# Antibody variants against a bacterial AraC-type protein

The target is a bacterial AraC-type arabinose-binding/dimerisation domain-containing protein.

Target sequence: MQTASIFQNVTFQDKKPKMDLLLETNGSKEYRLAFAEGQYLKEHTTAASIIVEIVEGNIDFGVNGSKISLTKGMLVTLEPNVPHDLFAITQSIVRLSIHKKD

Starting antibody Fv, numbered sequentially along each chain: VH: EVKLVESGGGLVQPGGSLRLSCATSGFTISDFNMAWVRQPPGKALEWLAFIHAGRPVATTDYSASVKGRFTISRDNSQSILYLQMNTLRAEDSATYYCARYLITDKDKSYWGQGTLVTVSA VL: QVLMTQTPLSLPVSLGDQASISCRSSQSLLNYRGYDMLEWYLQKPGQSPKLLIYKASNRFSGVPDRFSGSGSGTDFTLKISRVEAEDLGVYYCFQSFHKPRTFGGGTKLEIK

Folding the sequences together gives this model.
């Protein structure tokens, strides 16, 4: 059994959100993204299915030319290679689950 | 309803200390950015201190005029925002407002009614 | 600190006039998302400030459409198309992009 805390040892950095690997299983990698207010993760893609969970704060989530405001407890899934970006409206903690391929 | 009520102002001698309180209700205080702003009599608003939303780490920032002398903090369980003011000077005399600041396009900006601080010998 | 310069400092008007208030920032307020992080507040006599405009041009809920904000980067303008008595008071611009956040010096809208 592996455990990790999404809230322990959280730090923020000046330019980019801080990304930390919390847990890794055969099926997924589980990351924490710590956004200081106003930080922006520029539009990008991931070659795997992902789940994005807002653990704290408020993220302006951009996908397919649209923007949606995600707050604490909200989750979003994306298929592989879907372009998306994240902007921290407030200081935010995001959990990112990246699925491994079979 | 969202409410913000400041208290703790009053008359204090130069070099003294005061702690201002902002009692909040109608929202979870740690979900919002909170601020202290002051206004000397007849003068412009001056932003003082900011505490960011979020747990476990609530980052803060301060204007140069108060950095090192004033400390913003909050008690999430009691829903109170604080401003600890040390080494007070005559130029710190002002009405002090607390504010719930910034948020999504759908959220609201709320200000308290203010509490007066007078620093005088 | 980012300096916010408002002009004029005082703007005497007659009711029904158009009013225009300028705000200049010493640094660009355009964030990475493409939003200008500039707000306008009105403080009526004896009251706390009230938000009018956010992100330079967006009217806050309940604000009459006679108020409009414009500009980008470093130069911003608040316009009031037909001044009413309830519009009198002191207007402040406020930047929320650079730390620490800063107010302009204020513009008093008053009767001639």

All structures and binding effects here come from computation, not measurement.

## 1. VH p.Asp31Arg + VL p.Arg101Ala

In the starting design, our first reference, VH Asp31 lies near the similarly charged target Glu56, and VL Arg101 forms a salt bridge with target Glu37. Is binding diminished in this variant?

Prediction: Yes, diminished, and the reference stays. No reliable binding geometry emerges. Leaving Glu37 without a positive partner may outweigh any relief of repulsion, though the two effects cannot be separated.

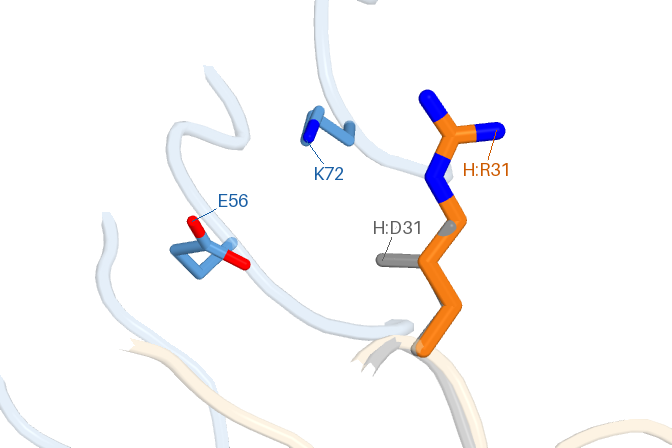
VH p.Asp31Arg laid onto the earlier design's pose near target Glu56 and Lys72, with the old side chain gray, the new one orange and target residues blue. Each close-up shows one of several predicted models, with close polar atoms joined by dashes; the discussion ignores those that don't recur across predictions.

## 2. VH p.Arg55Glu + VL p.Arg101Lys

VH Arg55 pairs with target Glu56 but also sits near the positive target Lys72. VL Arg101 pairs with target Glu37. What's the likely effect of substituting both?

Prediction: Likely a loss in binding, so neither is kept. The complex cannot be modelled with confidence. Both original salt bridges are put at risk, and the shorter lysine may not reproduce arginine's reach, but neither substitution can be blamed alone.

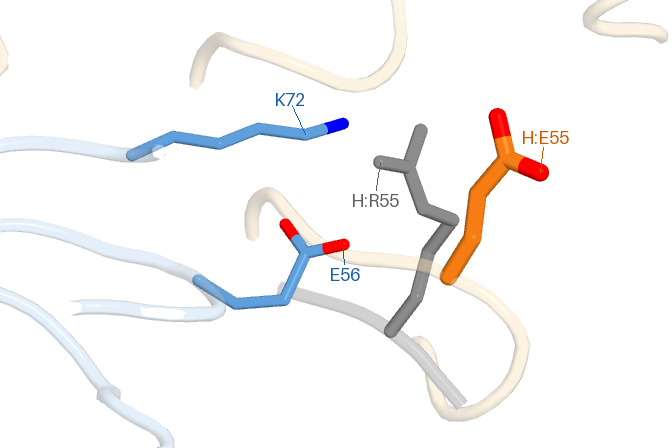
VH p.Arg55Glu beside target Glu56 and Lys72.

## 3. VH p.Arg55Tyr + VH p.Pro56Lys

In CDR-H2, VH Arg55 lies between the opposite charges of target Glu56 and Lys72, while VH Pro56 rests on target Phe7 and Val10. Is this pair expected to enhance or reduce affinity?

Prediction: Expected to enhance it, and the variant becomes the reference. Tyr55 makes a backbone hydrogen bond with target Glu56, and Lys56 keeps the Phe7 contact. Repulsions between position 55 and target Lys72, and between VH Asp31 and target Glu56, disappear, which may more than repay the lost salt bridge.

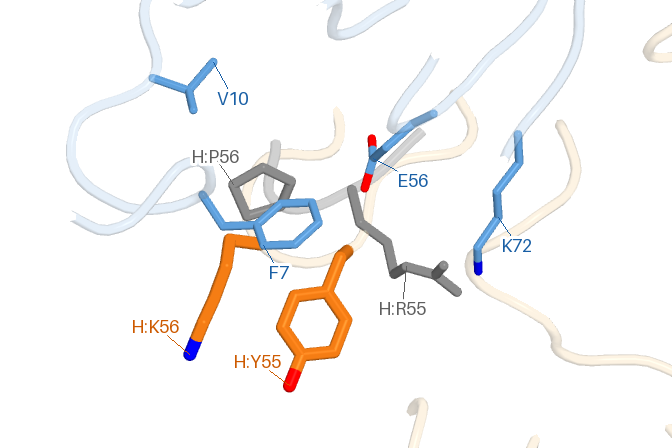
VH p.Arg55Tyr + VH p.Pro56Lys with target Phe7, Val10, Glu56 and Lys72.

## 4. VL p.Tyr32Leu + VL p.Arg33His

In CDR-L1, VL Tyr32 leans on target Tyr40. VL Arg33 bridges to target Asp60 and Asp85, hydrogen-bonds to the Asp60 backbone and lies against Tyr40, Lys67 and Phe87. If I introduce this pair, does binding go down?

Prediction: Yes, it drops sharply, and the reference is unchanged. The model finds no dependable placement. Histidine is short and mostly uncharged, so it probably cannot serve both aspartates; leucine's share of the loss is unknown.

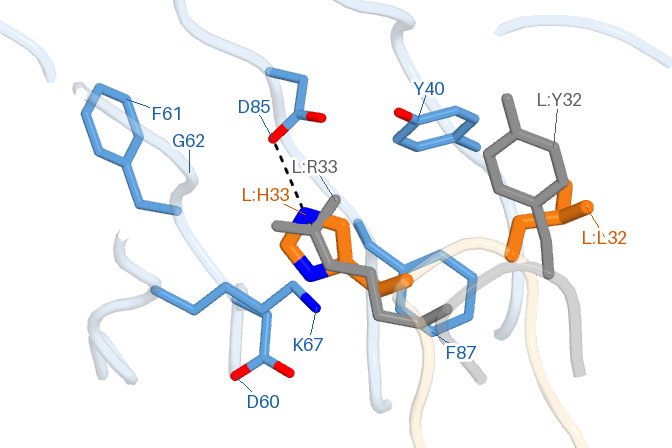
VL p.Tyr32Leu + VL p.Arg33His facing target Tyr40, Asp60, Lys67, Asp85 and Phe87.

## 5. VH p.Tyr55Glu + VH p.Leu102Met + VL p.Tyr32Pro

VH Tyr55 has a backbone hydrogen bond with target Glu56, VH Leu102 makes no lasting contact, and VL Tyr32 touches target Tyr40. Is binding diminished in this triple variant?

Prediction: No, it is enhanced, and all three carry forward. Glu55 keeps the hydrogen bond and pairs with target Lys72, which loses a salt bridge to VH Asp31. VH Lys56 now lies against target Glu56, Pro32 touches target Tyr40 and Phe87, and Met102 makes no steady contact. The new charge pair plausibly helps. Glu55 also appeared in variant 2, but there with VH Pro56 and without VL Arg101.

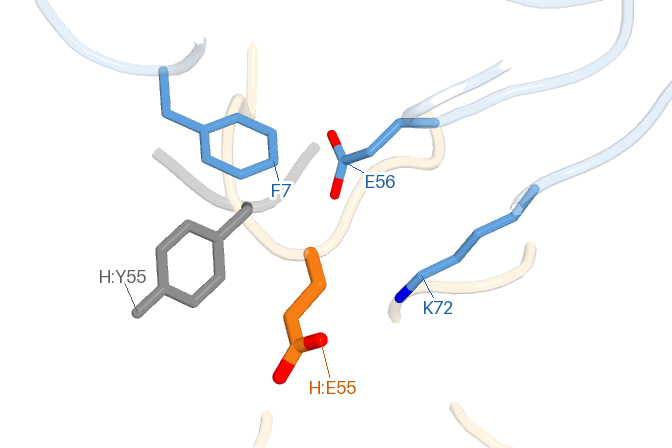
VH p.Tyr55Glu near target Phe7, Glu56 and Lys72.

## 6. VL p.Pro32Tyr

VL Pro32 sits against the rings of target Tyr40 and Phe87. What's the likely effect of restoring tyrosine?

Prediction: Likely no real change, and proline stays. Tyrosine touches only Tyr40, so the Phe87 contact seems dispensable here. This suggests the previous gain came mainly from the VH substitutions.

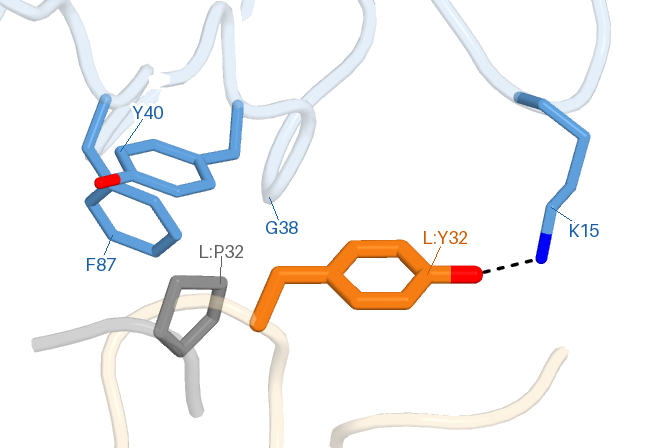
VL p.Pro32Tyr beside target Tyr40 and Phe87.

## 7. VH p.Glu55Lys + VL p.Asn31Pro

VH Glu55 has a salt bridge to target Lys72 and a backbone hydrogen bond with target Glu56. VL Asn31 contacts target Phe87. Are these substitutions expected to be affinity-enhancing or affinity-reducing?

Prediction: Expected to be strongly reducing, and both are dropped. The binding mode becomes uncertain. Lysine would put a positive charge back beside Lys72, and proline could distort the loop carrying VL Arg33; either or both may be responsible.

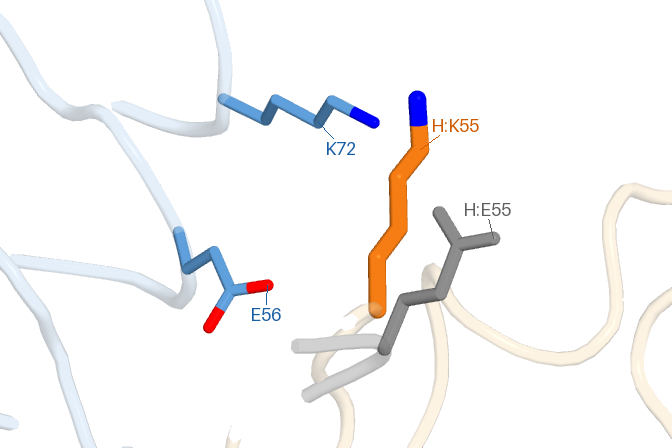
VH p.Glu55Lys near target Glu56 and Lys72.

## 8. VH p.Tyr101Pro + VH p.Ile103Thr

In CDR-H3, VH Tyr101 has no persistent target contact, and VH Ile103 touches target Thr90. If I make both changes, does binding go down?

Prediction: No, it goes up, giving a new reference. Thr103 keeps the Thr90 contact, and Pro101 gains none. VL Arg33 is no longer close enough to target Lys67 for evident repulsion, but the contacts offer little explanation; a change in loop shape is possible.

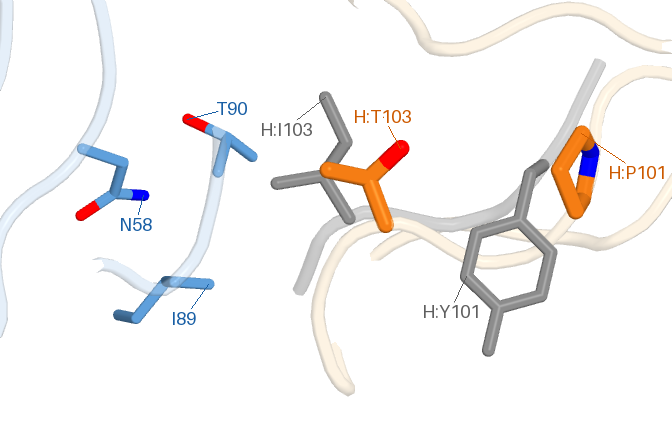
VH p.Tyr101Pro + VH p.Ile103Thr with target Asn58, Ile89 and Thr90.

## 9. VL p.Arg33Lys + VL p.Arg101Val

VL Arg33 pairs with target Asp60 and Asp85, and VL Arg101 with target Glu37. Is binding diminished when both arginines are replaced?

Prediction: Yes, diminished, so both arginines remain. Lys33 pairs with Asp60 and touches target Tyr40 and Phe87, but loses Asp85 and the hydrogen bond to the Asp60 backbone. Val101 offers Glu37 nothing. Both losses could matter: lysine's single amino group covers less ground than arginine's broad guanidinium.

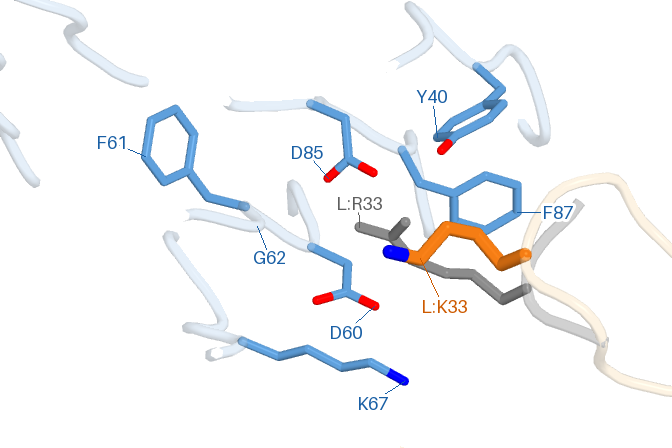
VL p.Arg33Lys among target Tyr40, Asp60, Lys67, Asp85 and Phe87.

## 10. VL p.His98Gln

VL His98, in CDR-L3, has no regular contact with the target. What's the likely effect of glutamine here?

Prediction: Likely no real change, and histidine is retained. Glutamine makes no steady contact either, as suits a neutral exchange of polar residues. VL Arg33 comes near target Lys67 again, without apparent cost.

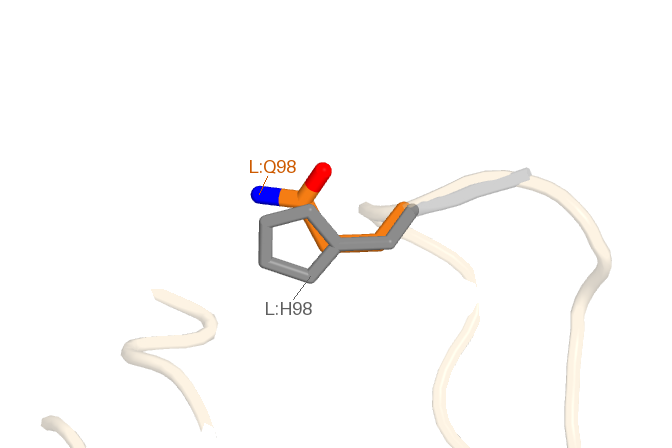
VL p.His98Gln, with no target residue close enough to be drawn.

## 11. VH p.Lys56Tyr + VL p.Tyr35Arg

VH Lys56 touches target Phe7 and Glu56 and has a backbone hydrogen bond with the latter. VL Tyr35, initially hydrogen-bonded to target Asp60, now has no stable contact. Is the pair expected to enhance or reduce affinity?

Prediction: Expected to do neither, so the reference stands. Tyr56 preserves the Phe7 contact and the hydrogen bond, while Arg35 finds no partner. Position 56 may need only its backbone and enough side chain to meet Phe7.

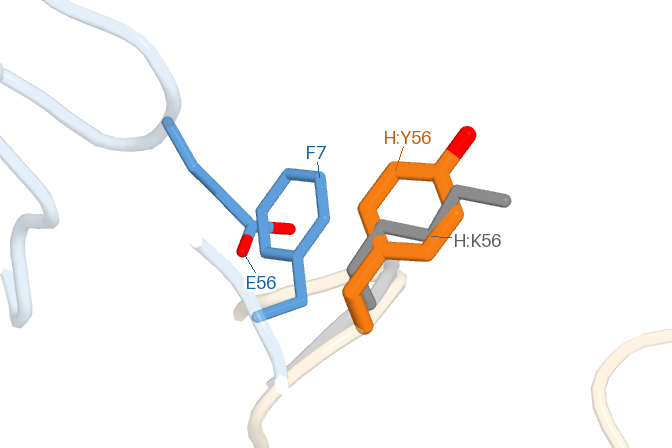
VH p.Lys56Tyr beside target Phe7 and Glu56.

## 12. VH p.Glu55Leu + VH p.Val57Leu

VH Glu55 pairs with target Lys72. VH Val57 nestles against target Phe7, Val10 and Phe12, with backbone hydrogen bonds to target Glu56 and Gln91. If I put leucine at both, does binding go down?

Prediction: Yes, it drops, and neither leucine is kept. Leu55 retains its backbone hydrogen bond but cannot form the salt bridge. Leu57 reaches target Ile93 yet loses Phe12 and both hydrogen bonds, perhaps because its extra length displaces the loop.

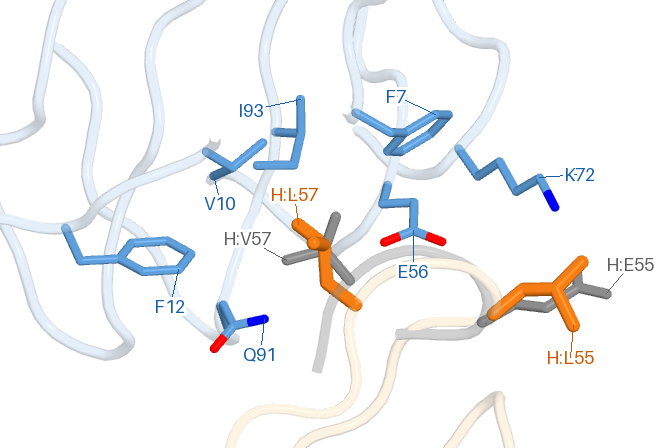
VH p.Glu55Leu + VH p.Val57Leu with target Phe7, Val10, Phe12, Glu56, Lys72, Gln91 and Ile93.

## 13. VH p.Met102Lys + VL p.Asp36Tyr

Neither VH Met102 in CDR-H3 nor VL Asp36 in CDR-L1 consistently touches the target. Is binding diminished in this variant?

Prediction: No, it is enhanced, and this becomes the reference. Neither new residue makes a steady contact, and VL Arg33 again approaches target Lys67, so contacts do not explain the gain. A more positive net charge might suit the target's acidic residues.

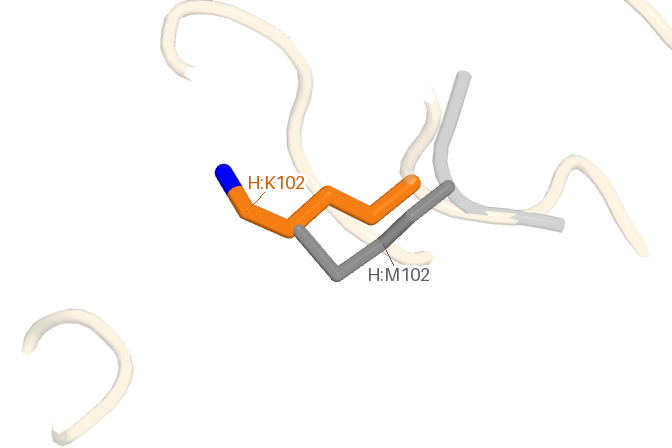
VH p.Met102Lys, with no target residue near enough to show.

## 14. VH p.Phe50Lys + VL p.Arg101Ser

VH Phe50 only grazes target Glu37, whose salt bridge comes from VL Arg101. What's the likely effect of changing both?

Prediction: Likely a gain in binding, and both are adopted. Lys50 takes over the salt bridge, while Ser101 has no steady target contact. Earlier variants that replaced VL Arg101 added no partner for Glu37 at another position, which suggests that a well-placed positive charge matters more than which chain supplies it.

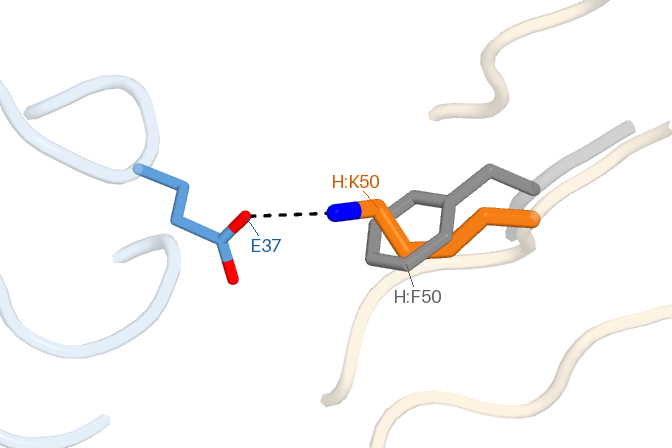
VH p.Phe50Lys beside target Glu37.

## 15. VH p.Ala58Val

VH Ala58 has no sustained target contact, though its CDR-H2 neighbours do. Is valine expected to be affinity-enhancing or affinity-reducing?

Prediction: Expected to be enhancing, and it joins the reference. Val58 makes no steady contact itself, but VH Val57 gains target Ile93 and VL Lys99 forms a salt bridge with target Glu37, while VH Thr59 loses target Phe12. Beta-branched valine favors an extended backbone and may subtly reseat the antibody.

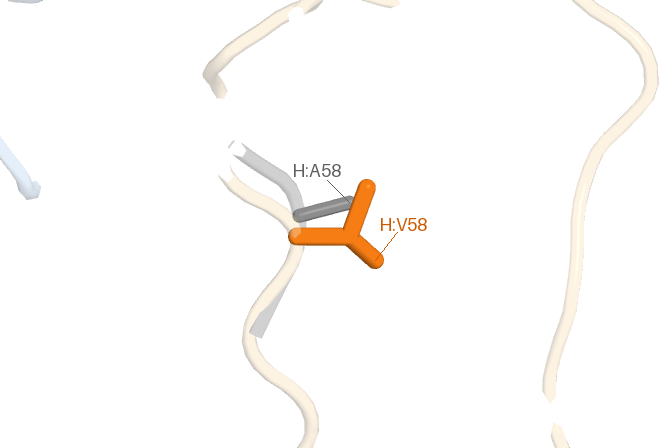
VH p.Ala58Val, with no target residue within drawing range.

## 16. VH p.Val57Leu + VL p.Lys99Asn

VH Val57 contacts target Val10, Phe12 and Ile93, with backbone hydrogen bonds to target Glu56 and Gln91. VL Lys99 pairs with target Glu37. If I introduce this pair, does binding go down?

Prediction: Yes, it drops, and the reference is retained. Asn99 loses Glu37, and Leu57 again gives up Phe12 and both hydrogen bonds. The repeat suggests leucine fits poorly, although it is never tested alone.

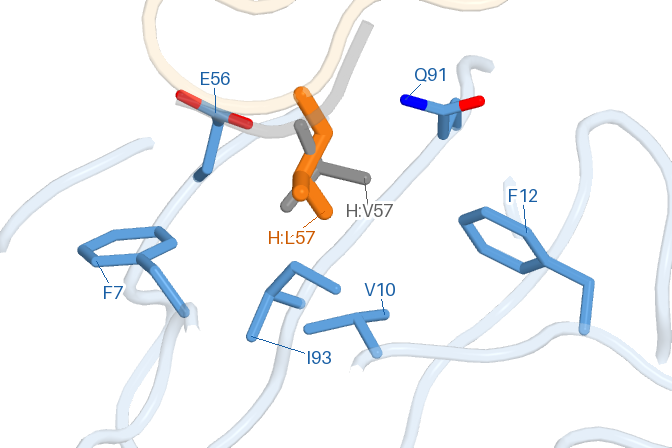
VH p.Val57Leu among target Phe7, Val10, Phe12, Glu56, Gln91 and Ile93.

## What does this target want from a binder?

The best design is variant 15, predicted to bind far better than the start, with a confidently modelled interface. It carries VH Lys50, Glu55, Lys56, Val58, Pro101, Lys102 and Thr103, and VL Pro32, Tyr36 and Ser101.

Final sequence: VH: EVKLVESGGGLVQPGGSLRLSCATSGFTISDFNMAWVRQPPGKALEWLAKIHAGEKVVTTDYSASVKGRFTISRDNSQSILYLQMNTLRAEDSATYYCARPKTTDKDKSYWGQGTLVTVSA VL: QVLMTQTPLSLPVSLGDQASISCRSSQSLLNPRGYYMLEWYLQKPGQSPKLLIYKASNRFSGVPDRFSGSGSGTDFTLKISRVEAEDLGVYYCFQSFHKPSTFGGGTKLEIK

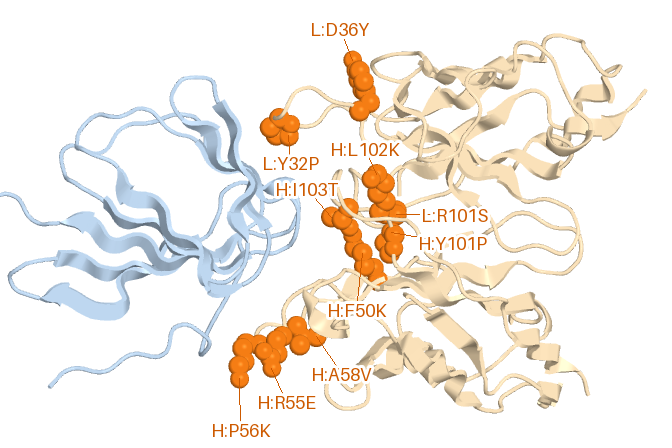
The final complex, with the target pale blue, the binder pale orange and side chains that differ from the start as orange spheres.

The predictions favor positive partners for two acidic sites. Target Glu37 takes VH Lys50 and VL Lys99, supported by VH Asn33 and His52. Target Asp60 and Asp85 take arginine at VL 33, beside VL Asn31 and Pro32 on the target's Tyr40 and Phe87 patch, where tyrosine at VL 32 does about as well.

In CDR-H2, they favor glutamate at VH 55 facing target Lys72, and compact valines at VH 57 and 58. Val57 fits against target Val10, Phe12 and Ile93 while preserving backbone hydrogen bonds with target Glu56 and Gln91. VH 56 appears to accept lysine or tyrosine against target Phe7.

They argue against leaving target Glu37 unpaired, replacing VL Arg33, putting a positive charge at VH 55 or lengthening VH Val57, though each of these lessons rests on variants with several substitutions.